# Designing a nanobody against a bacterial antitoxin

The target is a bacterial antitoxin, or possibly one domain of it: MTTWRRKSKGDARALIGELKDNLYYLDMVAEDGVPLATVVSKLSIDEYKRLRNAGYAFDALKRQKIADYESLKGTDLSSWAGKSTEELIDSIFDKLNMLKIKFPHVAESDKYRWNVRVENIRKRIWLLLKHVGA

The starting nanobody, numbered sequentially along its chain: QVQLVESGGGLVQAGGSLRLSCAASGFTDDFFYLAWYRQAPGKEREWVAAIIVLIGVTKYADSVKGRFTISRDNAKNTVYLQMNSLKPEDTAVYYCYVRNFSPYWGQGTQVTVSA

Computed backbone of the complex, before any changes:
């Protein structure tokens, strides 16, 4: 019981840490004028993959559904109100994985709207961290 | 209606200091990202300093590192930029920028650094 609780707490911290590390790099691209090419390899999905493969229960981070926050209303993320913690985590890491896979094979161009893709991931990480109280 | 009001700008000699303030009003939720940007005449707006609130990290553009300090006062809902060792190239309109899920910009405050 104590070892299981210690491991589960460590797994949650590892996932939250990975989300925060990814947020740091995405903020550099979105706000600081840093080219995506310089940070895309630093984005990580490793803790998420390890936990998903181990059958980790992501809703354990927060069992309540995502609240209808006032700042969320009228935004492109308003449809996330009422969705689960696990759904949001999966969305974040699916988008991160797709960004990491596709970006090296596609020239930087407005056609792929990489700034929009970065922003979509940033917003979802913000929502998750607000939701779980991290 | 939400508002960001910058203050503290002005004329100062090279080597001097200024402290900019940005008072936020009308907001019901916490911000995730707080920043200062600046725009010199004939140039594009550029990022200067930021607080990534959700991870507790401050960041600075290379051109201001060691001279500028960004901070906040949660009780007053105010963001600050302490600018030391000012140079003529720091002359610009300085803009407060805050984010929840939407971006918000202040109207700007002029900083002029004379030789």
């Amino acid at each position: 019981m104590t070892t299981w609780r210690r491991k589960s707490k460590g797994d949650a911290r590892a996932l939250i840490g990975e989300l925060k590390d990814n947020l740091y790099y995405l903020d550099m691209v979105a706000e600081d004028g840093v080219p995506l090419a310089t940070v895309v390899s630093k984005l990580s999905i490793d803790e998420y993959k390890r936990l998903r493969n181990a059958g980790y229960a992501f809703d354990a981070l927060k069992r309540q559904k995502i609240a209808d926050y006032e700042s969320l209303k009228g935004t492109d993320l308003s449809s996330w109100a009422g969705k689960s913690t696990e759904e949001l985590i999966d969305s974040i890491f699916d988008k991160l994985n797709m960004l990491k896979i596709k970006f090296p094979h596609v020239a930087e161009s407005d056609k792929y709207r990489w700034n929009v893709r970065v922003e979509n991931i940033r917003k979802r990480i913000w929502l998750l961290l607000k939701h779980v109280g991290a | 209606q939400v508002q960001l009001v910058e203050s503290g700008g002005g004329l100062v000699q090279a080597g001097g200091s200024l402290r900019l303030s940005c008072a936020a009003s009308g907001f019901t939720d916490d911000f995730f990202y707080l920043a200062w940007y600046r725009q010199a005449p004939g140039k594009e707006r550029e990022w200067v300093a930021a607080i990534i609130v959700l991870i507790g990290v401050t960041k600075y553009a290379d051109s201001v590192k060691g001279r500028f300090t960004i901070s906040r006062d949660n009780a007053k809902n105010t963001v600050y930029l302490q600018m030391n060792s000012l140079k003529p190239e720091d002359t610009a309109v300085y803009y407060c920028y805050v984010r929840n899920f939407s971006p918000y910009w202040g109207q700007g405050t002029q900083v002029t650094v004379s030789a």

All structures and effects described here come from a prediction model rather than measurement, and real binding may differ.

## The CDR loops along the target's helices

The predicted binding call for phenylalanine 101 to leucine, in the binder's CDR3, is a loss. The ring rests against the target's Ser71, Leu72, Leu77, Trp126 and Leu127. Leucine no longer reaches Leu77 or Leu127, so it probably underfills this largely hydrophobic pocket. The starting design remains the reference, against which the next variant is built and judged.

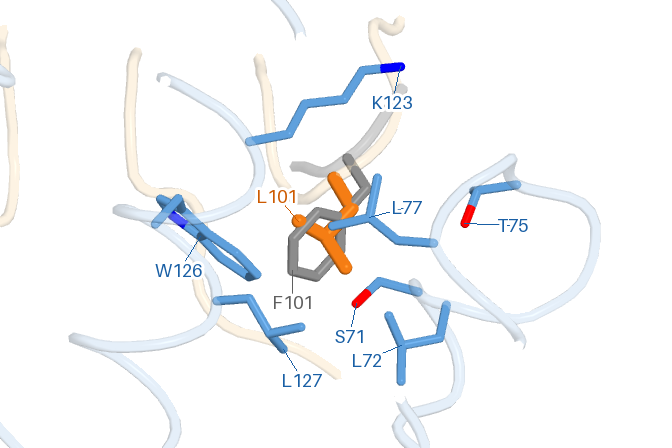
Phenylalanine 101 to leucine near the target's Leu77, Trp126 and Leu127, with the old side chain gray, the new one orange and target residues blue. Throughout, dashed lines are the polar contacts of just the one model drawn; the text follows the consensus of the predictions, so the two can differ.

After aspartate 29 to tyrosine in CDR1 and isoleucine 55 to serine in CDR2, the binder is predicted to bind far more loosely. Asp29 hydrogen-bonds to the target's Ser71, while Ile55 lies against its Lys20, Leu23 and Tyr24. The variant has no reliable modelled placement, so either the polar anchor or the hydrophobic contact could be the critical loss. Both substitutions are dropped.

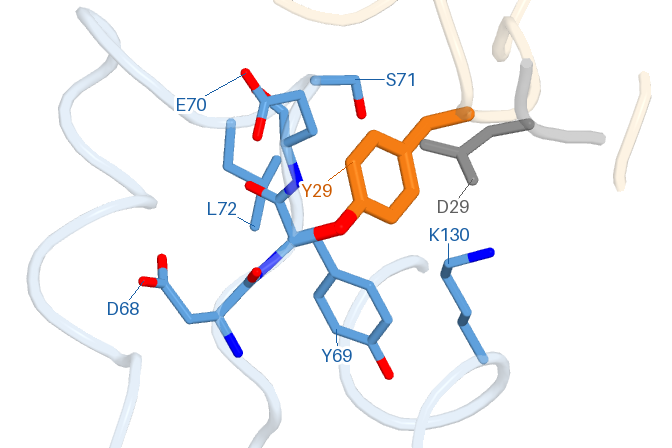
Aspartate 29 to tyrosine beside the target's Glu70, Ser71 and Lys130.

Think of leucine 54 to phenylalanine with valine 57 to isoleucine, both in CDR2, as a predicted upgrade to binding. Leu54 touches the target's Trp126 and Leu129. The ring adds Leu23 and Lys130, and its backbone hydrogen-bonds to Lys20. Ile57 stays on the target's Tyr24, while the binder's Ile52 loses contact with Asp27. Broader hydrophobic coverage plausibly helps, though the pairing hides each substitution's share. This becomes the reference.

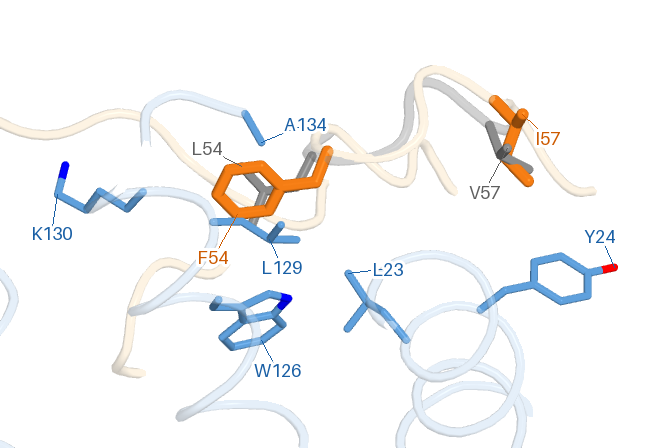
Leucine 54 to phenylalanine and valine 57 to isoleucine near the target's Leu23, Tyr24, Trp126 and Leu129.

The phenylalanine 31 to leucine variant is expected to bind more tightly than the reference. Neither side chain at this CDR1 position touches the target consistently, so direct contacts do not explain the gain. The binder's nearby Asp29 gains a hydrogen bond to the backbone of the target's Glu70, perhaps because the loop settles differently. Leu31 is carried forward.

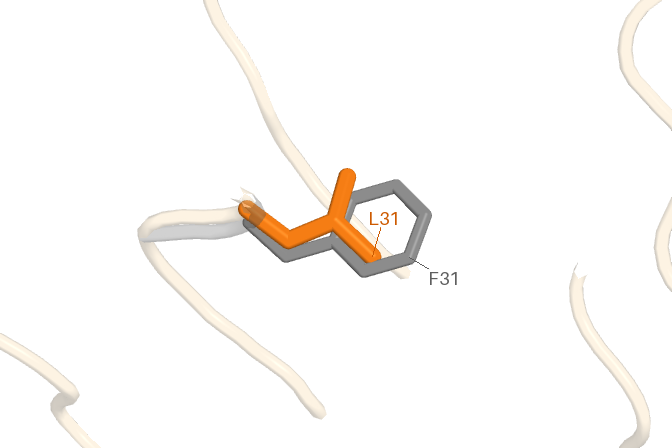
Phenylalanine 31 to leucine, with no target residue close enough to draw.

## CDR2 and the CDR3 edge

For phenylalanine 54 back to leucine, the computed call is a loss. Leucine keeps the backbone hydrogen bond to the target's Lys20 and the contacts with Trp126 and Leu129, but not the one with Lys130. This isolates position 54 and suggests that the ring's reach matters, since even a charged lysine offers a hydrocarbon stem to lean on. Phe54 stays.

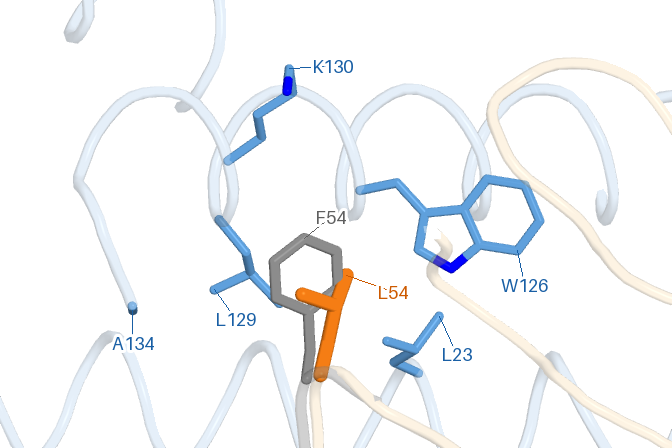
Phenylalanine 54 to leucine among the target's Trp126, Leu129 and Lys130.

With isoleucine 52 to tyrosine and isoleucine 57 to valine, the binder is predicted to bind more loosely. Ile52 touches the target's Asp27 in this reference, and tyrosine adds Tyr24, which Val57 also retains. The binder's Lys59 gains a hydrogen bond to Tyr24, but its Asp29 and Tyr37 lose hydrogen bonds to Glu70 and Glu31, and its Tyr33 leaves Asp27. The bulky ring may be displacing its neighbours. Neither substitution is kept.

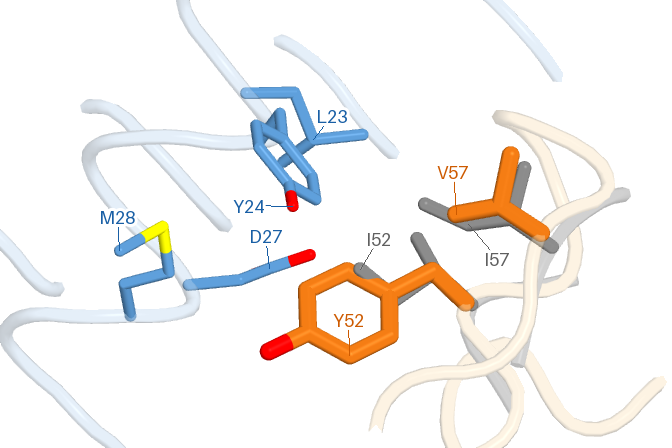
Isoleucine 52 to tyrosine and isoleucine 57 to valine near the target's Tyr24 and Asp27.

Isoleucine 52 to serine, together with serine 102 to arginine in CDR3, counts as a predicted upgrade. Ser52 hydrogen-bonds to the target's Asp27, a more natural partnership for a carboxylate than isoleucine offers. Where Ser102 only grazes the target's Thr75, the long arginine lies against it and hydrogen-bonds to the Lys73 backbone. These bonds may outweigh the contacts lost by the binder's Ile55 with Lys20 and Phe101 with Lys130. Both substitutions enter the reference.

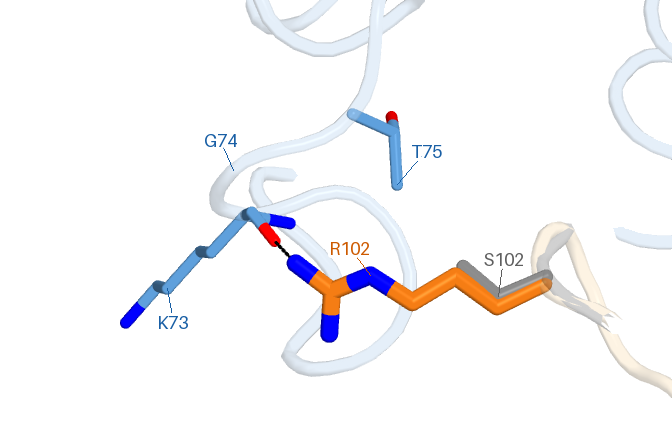
Serine 102 to arginine beside the target's Lys73, Gly74 and Thr75.

## Around the target's Ser71 and Lys130

The variant with aspartate 30 to tryptophan and asparagine 100 to proline is expected to bind far less tightly than the reference. In CDR1, Trp30 replaces a salt bridge to the target's Lys130 with simple packing. In CDR3, Pro100 gives up the target's Ser71 and only brushes Trp126. The binder's Phe54 gains Ala134, but its Asp29 loses Glu70 and its Arg102 loses Thr75. Lost charge pairing or proline's rigid backbone could be responsible, and the pair is discarded.

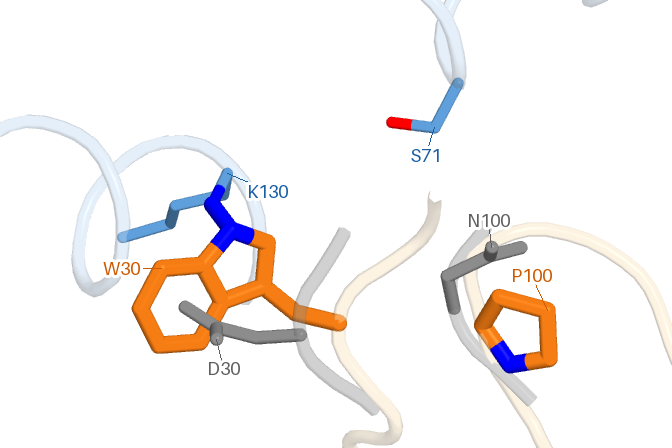
Aspartate 30 to tryptophan and asparagine 100 to proline near the target's Ser71 and Lys130.

The modelled call for phenylalanine 101 to tyrosine is a loss. Both rings touch the same target residues: Ser71, Leu72, Leu77, Lys123, Trp126 and Leu127. The added hydroxyl finds no hydrogen-bond partner on the target and may be costly to bury, and the binder's Asp29 loses a salt bridge to Lys130. Phe101 stays.

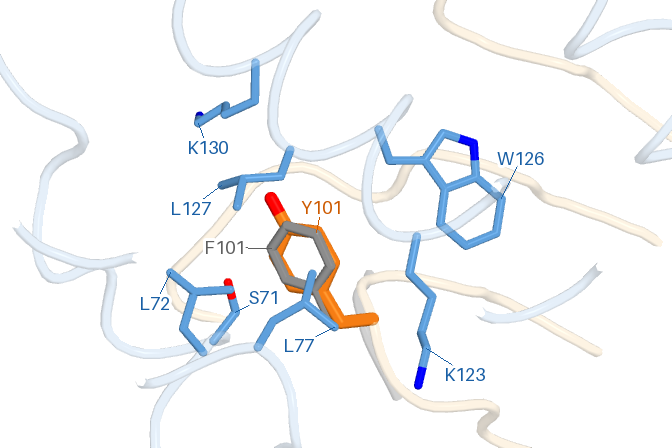
Phenylalanine 101 to tyrosine among the target's Leu72, Leu77, Trp126 and Leu127.

After threonine 28 to serine in CDR1, the binder is expected to bind about as before. Threonine skims the target's Glu70 and serine sits more closely against it, but this contact seems to count for little. The reference keeps Thr28.

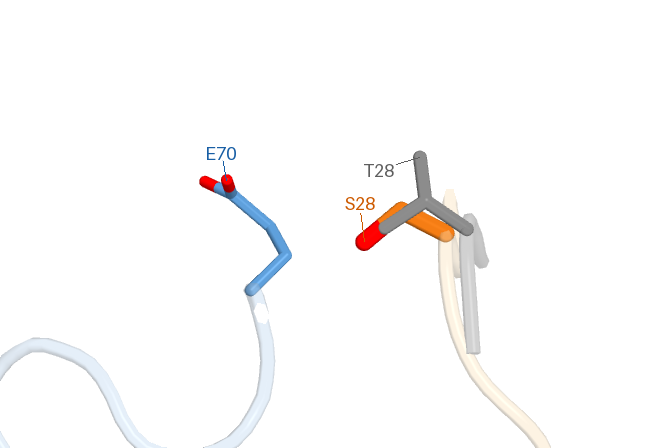
Threonine 28 to serine beside the target's Glu70.

Think of serine 52 to threonine with asparagine 100 to threonine as a predicted downgrade. Thr52 retains a hydroxyl but loses the hydrogen bond to the target's Asp27, perhaps because its methyl group restricts its orientation. Thr100 leaves the target's Ser71 and hardly meets Trp126. A hydrogen bond from the binder's Tyr33 to Asp32 apparently fails to compensate, and neither substitution is retained.

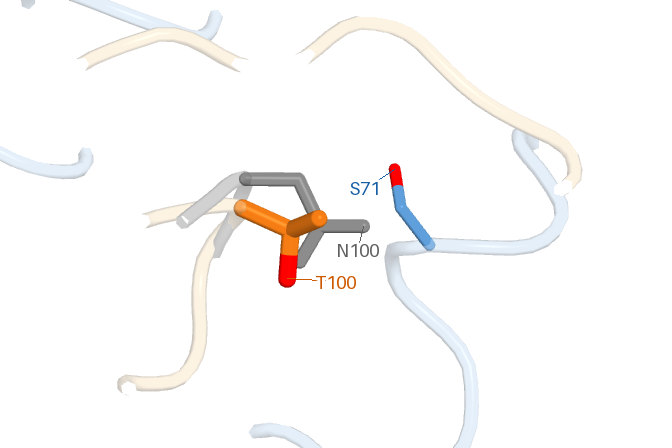
Asparagine 100 to threonine near the target's Ser71.

## The surface around the target's Trp126

The phenylalanine 54 to leucine variant, now built alongside Ser52 and Arg102, is expected to bind less tightly than the reference. Leucine again holds the target's Trp126 and Leu129 but misses Lys130. This time the backbone bond to Lys20 also goes, as does the salt bridge from the binder's Asp29 to Lys130. The ring appears useful in both backgrounds and stays.

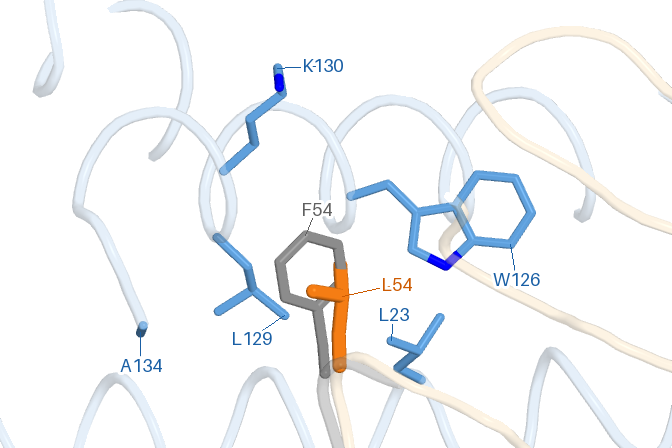
Phenylalanine 54 to leucine near the target's Leu23, Trp126, Leu129 and Lys130.

The predicted call for lysine 59 to threonine in CDR2 with phenylalanine 101 to glutamine is a large loss. Lys59 lies on the target's Tyr24 and forms a salt bridge with Asp32, which the short, neutral threonine cannot do. Glutamine puts a polar amide where the ring fills a hydrophobic pocket. Either could explain why no dependable binding position emerges, and both are dropped.

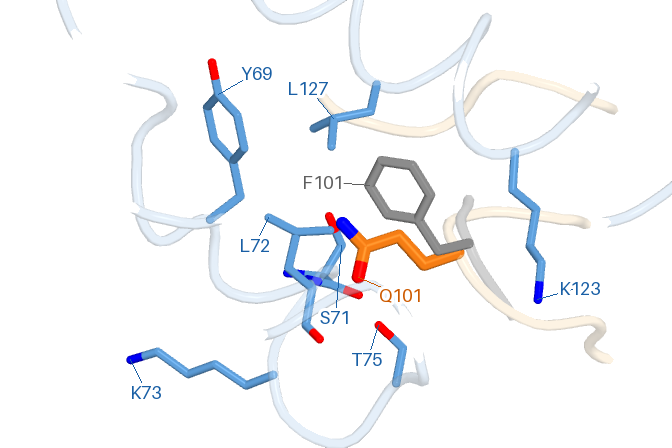
Phenylalanine 101 to glutamine, laid onto the reference's pose, near the target's Leu72, Lys123 and Leu127.

After tyrosine 33 to isoleucine in CDR1 and phenylalanine 54 to leucine, the binder is predicted to bind far more loosely. Tyr33 lies across the target's Asp27 and Glu31, whereas isoleucine touches Trp126 instead. Leu54 loses the target's Lys20 and Lys130. The binder's Asp30 loses its salt bridge to Lys130, although its Thr28 and Asp29 gain packing on Glu70 and Lys130. Leu54 alone costs less, so removing Tyr33 probably adds to the damage. The reference stands.

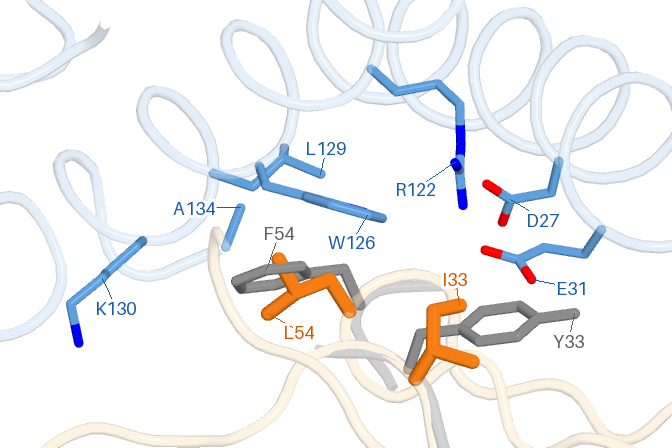
Tyrosine 33 to isoleucine and phenylalanine 54 to leucine near the target's Asp27, Glu31, Trp126 and Lys130.

Arginine 99 to leucine with asparagine 100 to alanine, both in CDR3, amounts to a large predicted downgrade. Arg99 forms a salt bridge with the target's Glu119 and rests on Trp126, while Asn100 touches Ser71. Leucine would remove a like-charge encounter with the target's Arg122, but also that salt bridge. The model cannot place this variant with confidence, so the blame cannot be divided. Neither substitution is kept.

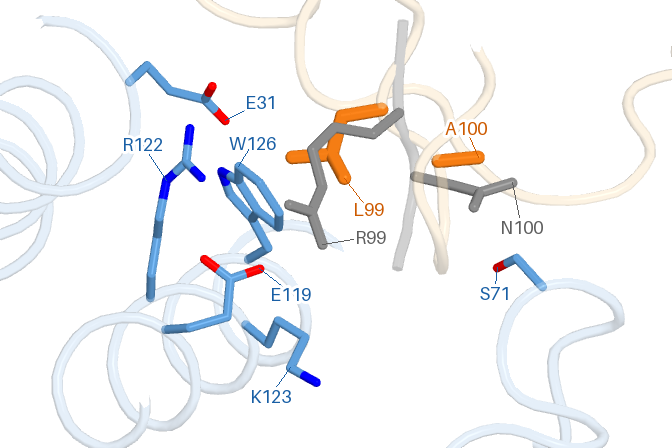
Arginine 99 to leucine and asparagine 100 to alanine, laid onto the reference's pose, near the target's Ser71, Glu119, Arg122 and Trp126.

The variant with phenylalanine 54 to leucine and arginine 102 to serine is expected to bind less tightly than the reference. Leu54 again misses the target's Lys130, and Ser102 loses the Lys73 backbone bond and most of its contact with Thr75. The binder's Tyr33 gains a hydrogen bond to Asp32. Because Leu54 is unfavourable alone, this does not establish the value of Arg102. Both substitutions are dropped.

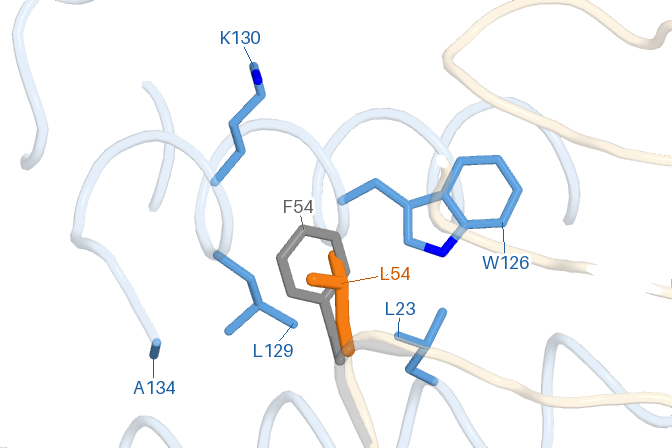
Phenylalanine 54 to leucine beside the target's Trp126, Leu129 and Lys130.

## The whole interface

The best design carries Leu31, Ser52, Phe54, Ile57 and Arg102. It has a confidently modelled interface and is predicted to bind far better than the starting nanobody.

Its sequence is: QVQLVESGGGLVQAGGSLRLSCAASGFTDDLFYLAWYRQAPGKEREWVAAISVFIGITKYADSVKGRFTISRDNAKNTVYLQMNSLKPEDTAVYYCYVRNFRPYWGQGTQVTVSA

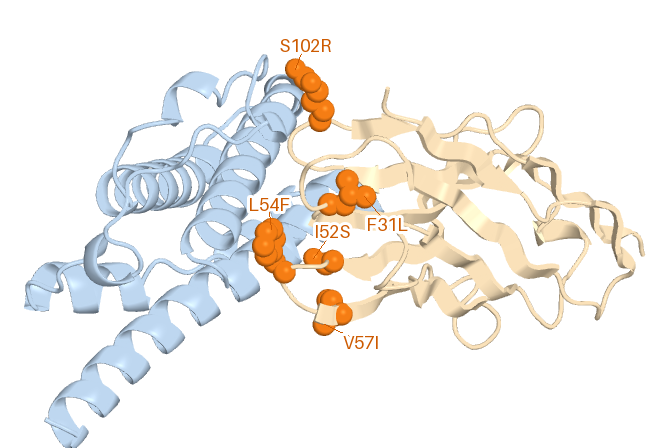
The final complex, with the target pale blue, the binder pale orange and side chains that differ from the start as orange spheres.

The predictions most clearly favour phenylalanine at binder positions 54 and 101. Phe54 spans the target's Trp126, Leu129 and Lys130, while Phe101 fills the pocket lined by Leu72, Leu77, Trp126 and Leu127. Leucine at binder position 31 also helps, apparently indirectly.

With less certainty, because the evidence comes from paired substitutions, they favour complementary charges: the binder's Asp29 and Asp30 by the target's Lys130, Lys59 by Asp32, and Arg99 by Glu119. The same goes for the binder's small Ser52 hydroxyl and Tyr33 ring at Asp27, its hydrophobic Ile55 and Ile57 at Tyr24, Asn100 at Ser71, and the long Arg102 at the Lys73 backbone. The binder's Tyr37 and Tyr97 hydrogen-bond to the target's Glu31 but are untested.

The predictions argue against shrinking either phenylalanine to leucine, putting a polar group at position 101, crowding position 52, or giving up the salt bridges.